# A minibinder for cell shape determination protein CcmA

Target, CcmA from Pseudomonadota: MWGNSKKGKVGKIQTLIGHGTEIKGDISFVSGLHLDGSIEGNLLAAEGAQGVVIISEQGQVSGDVHVPYLILNGTVNGDVHVSERIELHQKARVNGNVYYNLMEMSVGAEINGNMVHKKPLQSPRLEHDKDKKTKAETSISAKPAS

Starting binder: SKPYNPEKPASPPYSKKIKKFEKFLKKNGIKYKKFEKERDGKNEVFFALDASQEDMKKINKFLKKQ

Folding the sequences together gives this model.
Amino acid sequence: MWGNSKKGKVGKIQTLIGHGTEIKGDISFVSGLHLDGSIEGNLLAAEGAQGVVIISEQGQVSGDVHVPYLILNGTVNGDVHVSERIELHQKARVNGNVYYNLMEMSVGAEINGNMVHKKPLQSPRLEHDKDKKTKAETSISAKPAS
Amino acid sequence: SKPYNPEKPASPPYSKKIKKFEKFLKKNGIKYKKFEKERDGKNEVFFALDASQEDMKKINKFLKKQ
Repeated sequence: MWGNSKKGKVGKIQTLIGHGTEIKGDISFVSGLHLDGSIEGNLLAAEGAQGVVIISEQGQVSGDVHVPYLILNGTVNGDVHVSERIELHQKARVNGNVYYNLMEMSVGAEINGNMVHKKPLQSPRLEHDKDKKTKAETSISAKPAS
Repeated sequence: SKPYNPEKPASPPYSKKIKKFEKFLKKNGIKYKKFEKERDGKNEVFFALDASQEDMKKINKFLKKQ
């Protein structure tokens, strides 16, 4: 599970918003997006999008982010909803809540809000092999030193 | 409020911060995998975290105080 969080499909950047560019309004996308500029509005992956959003150190979103994959090294002033995997790099700053499924973080990232794990609602028995049985192995795992 | 400082060395505190964070995770029984990703010829250390919501609150507080 952990090793699959590294998707190497960021090579197809369909949208680059360069440093010094300011956009007012919501941005919708279907492929990879790289933000070096500023957005005053929401950043929204289109339904079924699988592209990665990269928000670089210079990138800023003032609004909410709804994406499947996020690589964050810049600033979000609002809530972050990442349905698949979020990478919080050393300079990442979120002023709001982060709703995530899989999280990878570097020391230096700061979240000024709650970090809320959201499990996929698809099926509690996602892999229904005899190995997995009906146990929700990772969905409610209270195995850490409770 | 950051005047020029000619004695600003490379930052060994960051590697210590990584070690302290890893110790914190171990002491609190938080499952993790540590790995590196290359960016611009530099490796950055990441922690993939498998933590409860309560443990994530502890992690967040730890990182803010660093």

The structures and binding effects described here, however plausible, were computed and not measured.

## Helix 1 and the target's Val107 loop

The first candidate, with phenylalanine in place of Tyr14 and tyrosine in place of Phe21, was predicted to bind far less tightly than the starting design. In the binder's first helix, Tyr14 had packed against the target's Gln90 and Val107 and hydrogen-bonded to Ser106 and the Val107 backbone. Phe14, lacking the hydroxyl, kept only the Gln90 contact, while Tyr21 still rested on Val107. The lost bonds may have mattered, but neither mutation was tested alone.

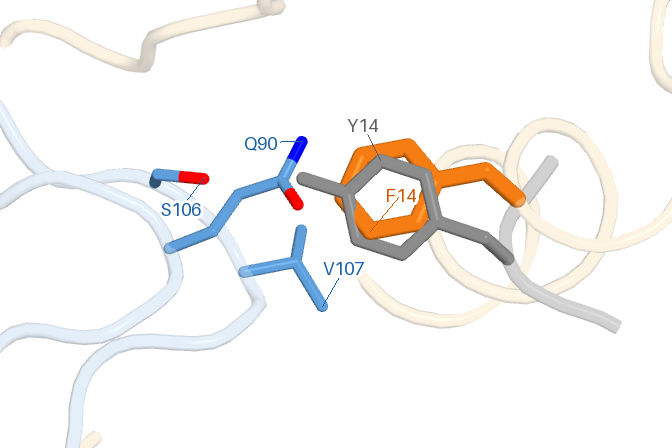
Phenylalanine in place of Tyr14, with the old side chain gray, the new one orange and the target's Gln90, Ser106 and Val107 blue. Only one of the repeated predictions is pictured each time, with dashes for its possible hydrogen bonds; the text goes by what most predictions agree on, which may be fewer bonds.

## Strand 2 and its surroundings

With aspartate in place of Glu44 and tryptophan in place of Phe46, the binder appeared in the model to bind much more weakly. Both positions lay on its second strand, where Glu44 had hydrogen-bonded to the target's His89, Gln90 and Ser106, and Phe46 had rested against His89, Met105 and Ser106. The candidate could not be placed reliably on the target, so any shortfall in reach or excess of bulk remained conjecture.

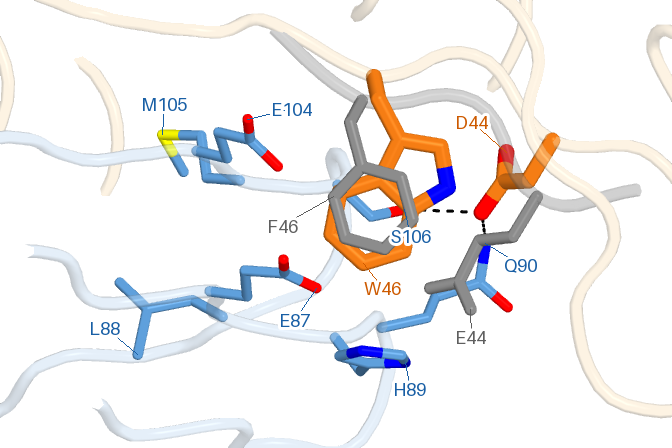
Aspartate in place of Glu44 and tryptophan in place of Phe46, near the target's His89, Gln90, Met105 and Ser106.

For predicted binding, combining phenylalanine in place of Tyr14, tryptophan in place of Phe46 and threonine in place of Asp55 was very harmful. The binder's Asp55, in helix 2, had made no lasting target contact. Again the binding position was uncertain. Tryptophan had now featured in both such results, suggesting that its double ring fitted poorly, although it always had other mutations alongside it.

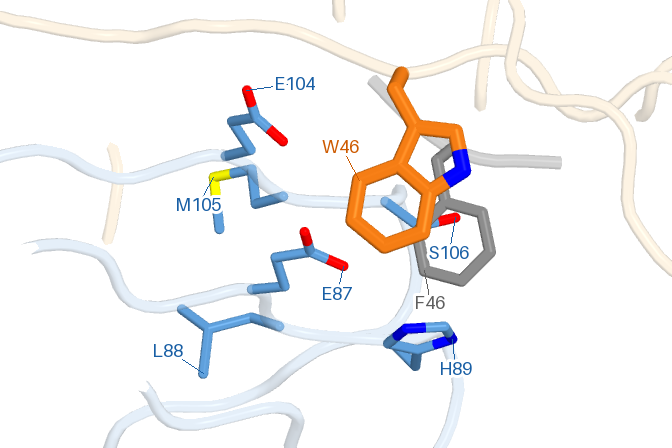
Tryptophan in place of Phe46, near the target's His89, Met105 and Ser106.

Relative to the starting design, a candidate with alanine in place of Gly29 and isoleucine in place of Lys33 was expected to bind about the same. These binder positions, in a loop and strand 1, had no stable contact with the target before or after. Neither mutation was kept.

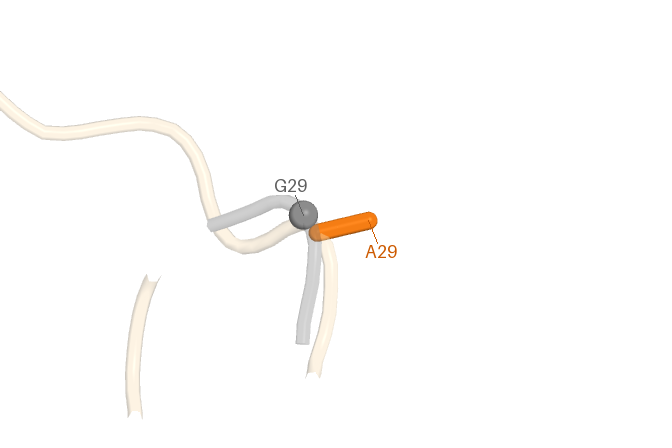
Alanine in place of Gly29, with no target residue near enough to draw.

Engineered into the starting design, alanine in place of Val45 and isoleucine in place of Ala48 greatly loosened predicted binding. Ala45 retained the backbone hydrogen bond to the target's Ser106, and Ile48 packed against Glu104, which alanine had only grazed. However, the binder's neighboring Leu49 lost both its backbone pairing with the target's Met103 and its contact with Met105. That end of strand 2 may have been pried away.

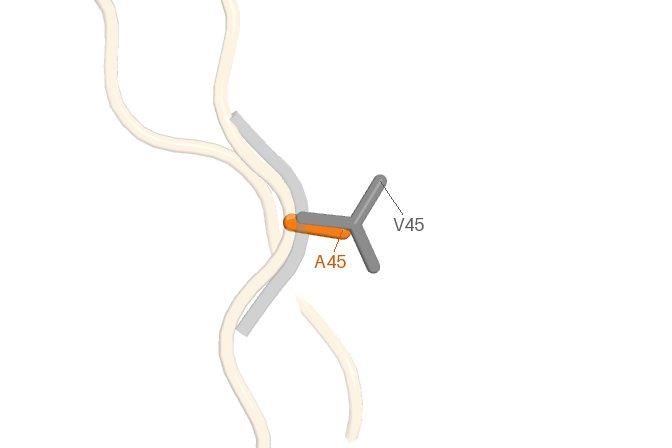
Alanine in place of Val45, with the old binder overlaid on the new pose and no target residue near enough to draw.

The variant with aspartate in place of Glu44 and lysine in place of Val45 was predicted to bind less tightly than the starting design. Lys45 preserved the backbone bond to the target's Ser106. Asp44 hydrogen-bonded to Gln90 but gave up glutamate's contacts with His89 and Ser106. Being one carbon shorter, it plausibly could not span the same site, though the lysine may have contributed too.

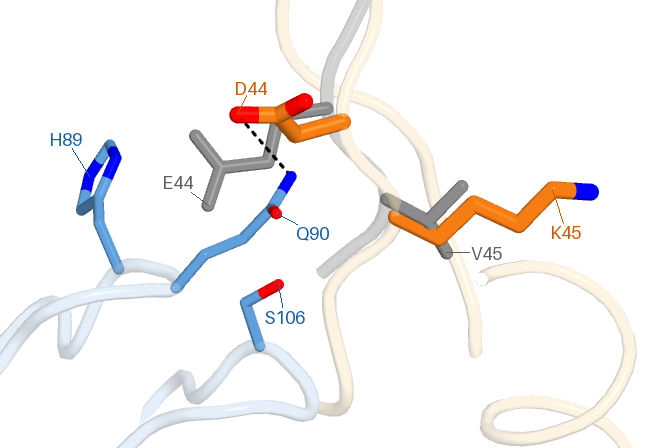
Aspartate in place of Glu44 and lysine in place of Val45, beside the target's His89, Gln90 and Ser106.

## The patch around the target's His89

With methionine in place of both Arg39 and Phe46, the binder appeared to bind more tightly in the model. On strand 1, Arg39 had only brushed the target's His89, whereas Met39 lay against Ile71, Asn73 and His89. Met46 kept phenylalanine's partners and added Glu87 and Glu104. Flexible, nonpolar chains probably followed this surface more closely, outweighing the loss of contact between the binder's Glu44 and the target's Ser106. This became the best design so far, with both methionines carried forward.

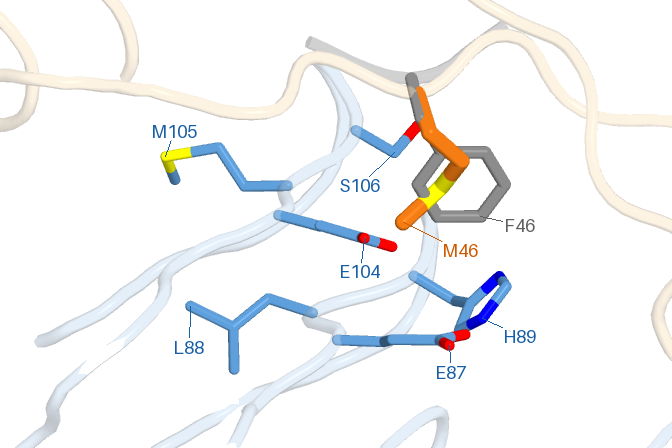
Methionine in place of Phe46, among the target's Glu87, His89, Glu104, Met105 and Ser106.

For computed binding, leucine in place of Ile18, tyrosine in place of Met39 and asparagine in place of Ala48 were together strongly harmful. Leu18, in helix 1, settled against the target's Val107, Tyr39 kept methionine's partners, and Asn48 still only skimmed Met103 and Glu104. The binder's Met46 lost its contact with the target's Ser106, but such small changes did not explain so large a decline.

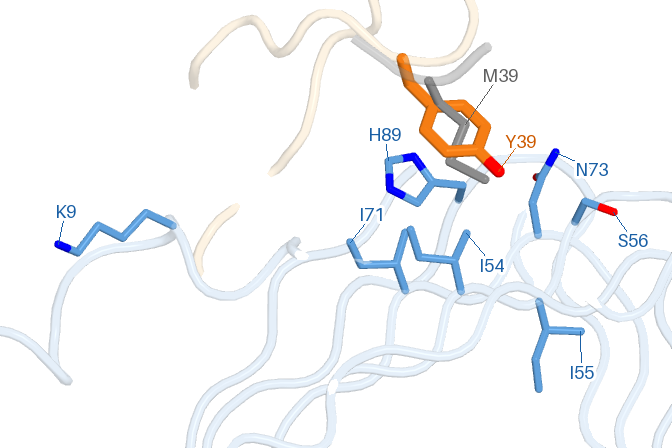
Tyrosine in place of Met39, near the target's Ile54, Ile71, Asn73 and His89.

Relative to the best design so far, a candidate with methionine in place of Tyr14, arginine in place of Lys37 and glutamate in place of Asp40 was expected to bind better. Met14 gave up a hydrogen bond to the target's Ser106 but packed against both Gln90 and Val107, so a hydroxyl was not essential there. On strand 1, Arg37 kept lysine's salt bridges to Glu87 and Glu104 and also reached His89.

In the adjoining binder loop, Asp40 had lacked a lasting contact. The longer Glu40 touched the target's Ser56 and hydrogen-bonded to Asn73 and the Glu57 backbone, despite Glu57's like charge. Added reach plausibly helped, but the credit could not be divided. All three mutations entered the best design so far.

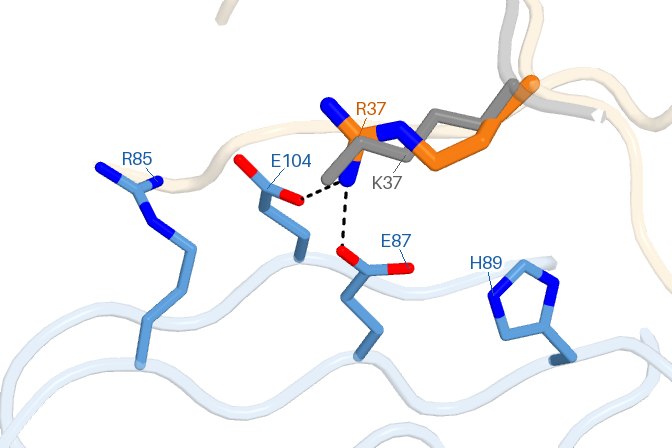
Arginine in place of Lys37, beside the target's Arg85, Glu87, His89 and Glu104.

## The strand pairing and its flanks

Engineered into the best design so far, proline in place of Val45, arginine in place of Ala48 and aspartate in place of Gln53 roughly preserved predicted binding. Pro45 made a backbone hydrogen bond to the target's Ser106, which valine now only grazed, and Asp53 in helix 2 turned a glancing contact into a bond with the His117 backbone. Arg48 formed a salt bridge with Glu104 but sat near the target's Arg85, whose repulsion may have offset some gain. The mutations were not kept.

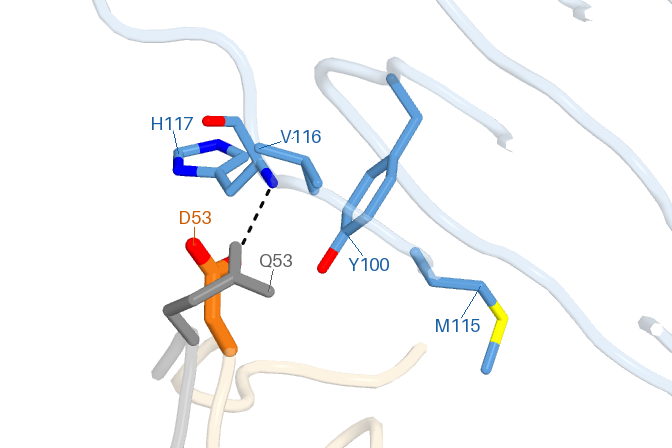
Aspartate in place of Gln53, near the target's Tyr100, Met115, Val116 and His117.

The variant with glutamine in place of Asn28 and isoleucine in place of Leu49 was predicted to bind about as tightly as the best design so far and was set aside. Position 28, in helix 1, stayed clear of the target. Ile49 matched leucine's backbone pairing with the target's Met103 and its packing against Met105, as suited a similarly sized hydrophobic residue.

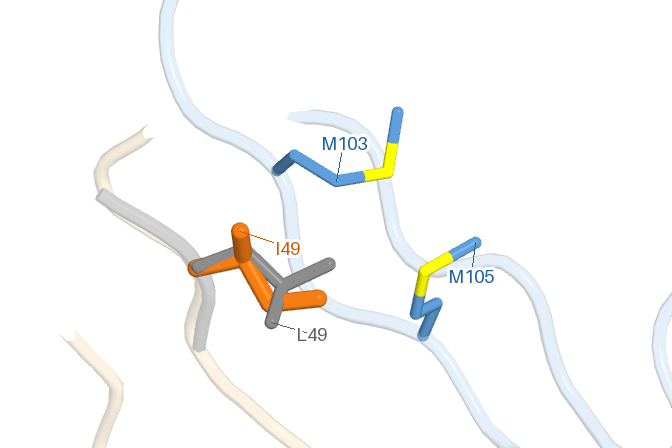
Isoleucine in place of Leu49, beside the target's Met103 and Met105.

With asparagine in place of Arg37 and isoleucine in place of both Met39 and Met56, the binder appeared in the model to bind less tightly. Neutral Asn37 still touched the target's His89 and hydrogen-bonded to Glu87, but the salt bridges were gone. Ile39 no longer reached the target's Ile71, and Ile56 in helix 2 kept Tyr100 and Met115 but lost Met103. Each side chain had become shorter, so lost reach and charge were plausible shared causes.

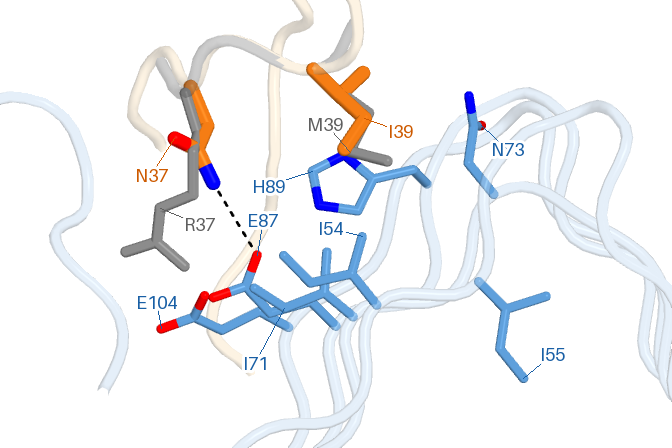
Asparagine in place of Arg37 and isoleucine in place of Met39, near the target's Ile71, Asn73, Glu87, His89 and Glu104.

For predicted binding, asparagine in place of Tyr4 and lysine in place of Glu54 were essentially inconsequential. Neither binder position, in the opening loop and helix 2 respectively, engaged the target steadily in either form, which probably explained why even a charge reversal was tolerated. Neither mutation was adopted.

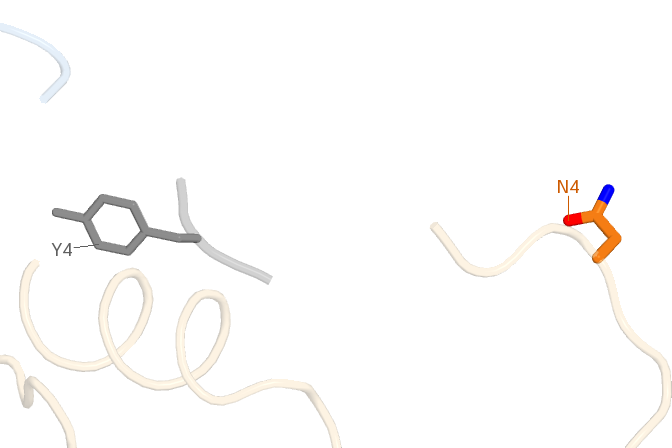
Asparagine in place of Tyr4, with the old binder overlaid on the new pose and no target residue near enough to draw.

Relative to the best design so far, a candidate with proline in place of Ala10, serine in place of Ile18 and isoleucine in place of Leu49 was expected to bind much the same. Loop position 10 stayed off the target, position 18 still only brushed its Val107, and Ile49 again copied leucine. The binder's Met14 lost its packing while its Phe21 and Ile59 reached the target's Met105, perhaps an even trade. Nothing was carried forward.

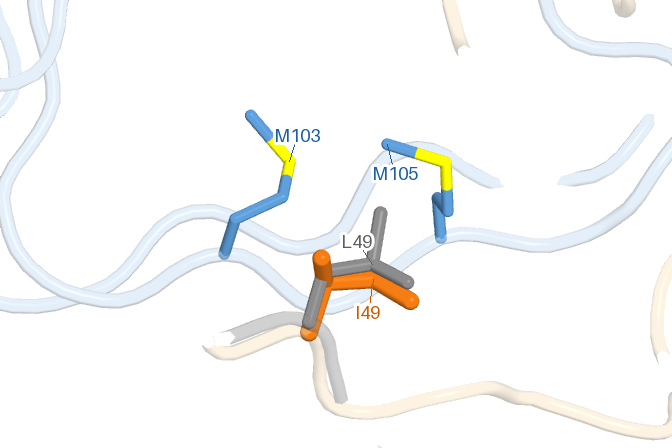
Isoleucine in place of Leu49, next to the target's Met103 and Met105.

Engineered into the best design so far, arginine in place of Ala48 and isoleucine in place of Leu49 left computed binding about level. Ile49 held the usual contacts, and Arg48 again formed a salt bridge with the target's Glu104. That bridge may have added little because the binder's Arg37 already paired with the same glutamate. The pair was not retained.

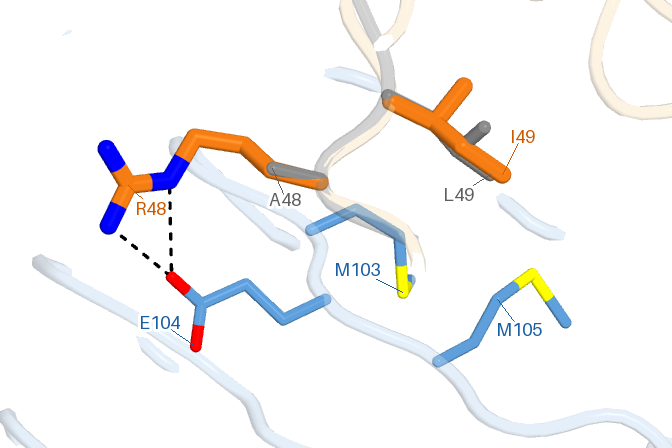
Arginine in place of Ala48 and isoleucine in place of Leu49, by the target's Met103, Glu104 and Met105.

The variant with tyrosine in place of Phe35, proline in place of Ala48 and phenylalanine in place of Leu63 was predicted to bind far less tightly than the best design so far. On strand 1, Tyr35 lost phenylalanine's contact with the target's Glu104, and in helix 2, Phe63 kept Met105 but lost Val107. Pro48 touched the target's His117 instead of skimming Met103 and Glu104, and the binder's Arg37 lost its bridge to Glu104. Proline may have distorted the strand, though its effect was not isolated.

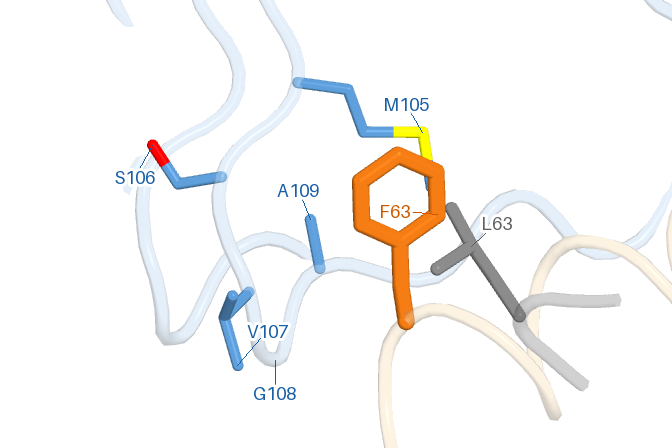
Phenylalanine in place of Leu63, near the target's Met105, Ser106 and Val107.

## The whole interface

The best design overall carried Met14, Arg37, Met39, Glu40 and Met46. It had a confidently modelled interface and was predicted to bind better than the starting design.

Its sequence: SKPYNPEKPASPPMSKKIKKFEKFLKKNGIKYKKFEREMEGKNEVMFALDASQEDMKKINKFLKKQ

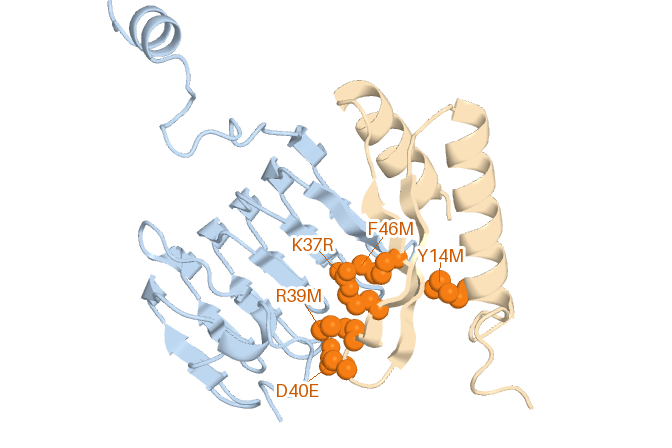
The final complex, with the target pale blue, the binder pale orange and the side chains that differ from the start as orange spheres.

The predictions favored a binder that paired backbone to backbone with the target's Met103 and Met105 through Phe47 and Leu49, with isoleucine also acceptable at 49. Around that pairing, they favored hydrophobic side chains at binder positions 14, 21, 56 and 63, covering the target's Val107, Met105, Tyr100 and Met115. The binder's Phe35 rested on the target's Glu104, while its Asn60 and Lys64 hydrogen-bonded to the target backbone around Ile111.

Near the target's His89, long side chains fared best: methionine at binder positions 39 and 46, a positive charge at 37 for the target's Glu87 and Glu104, and glutamate at 40 and 44 for hydrogen bonds.

The predictions argued against shortening binder residues 37, 39, 44 and 56, and against phenylalanine at 14, tyrosine at 39, tryptophan at 46, or isoleucine, asparagine or proline at 48. Each of these warnings came from combined mutations. Candidates that changed only positions away from the target made little predicted difference.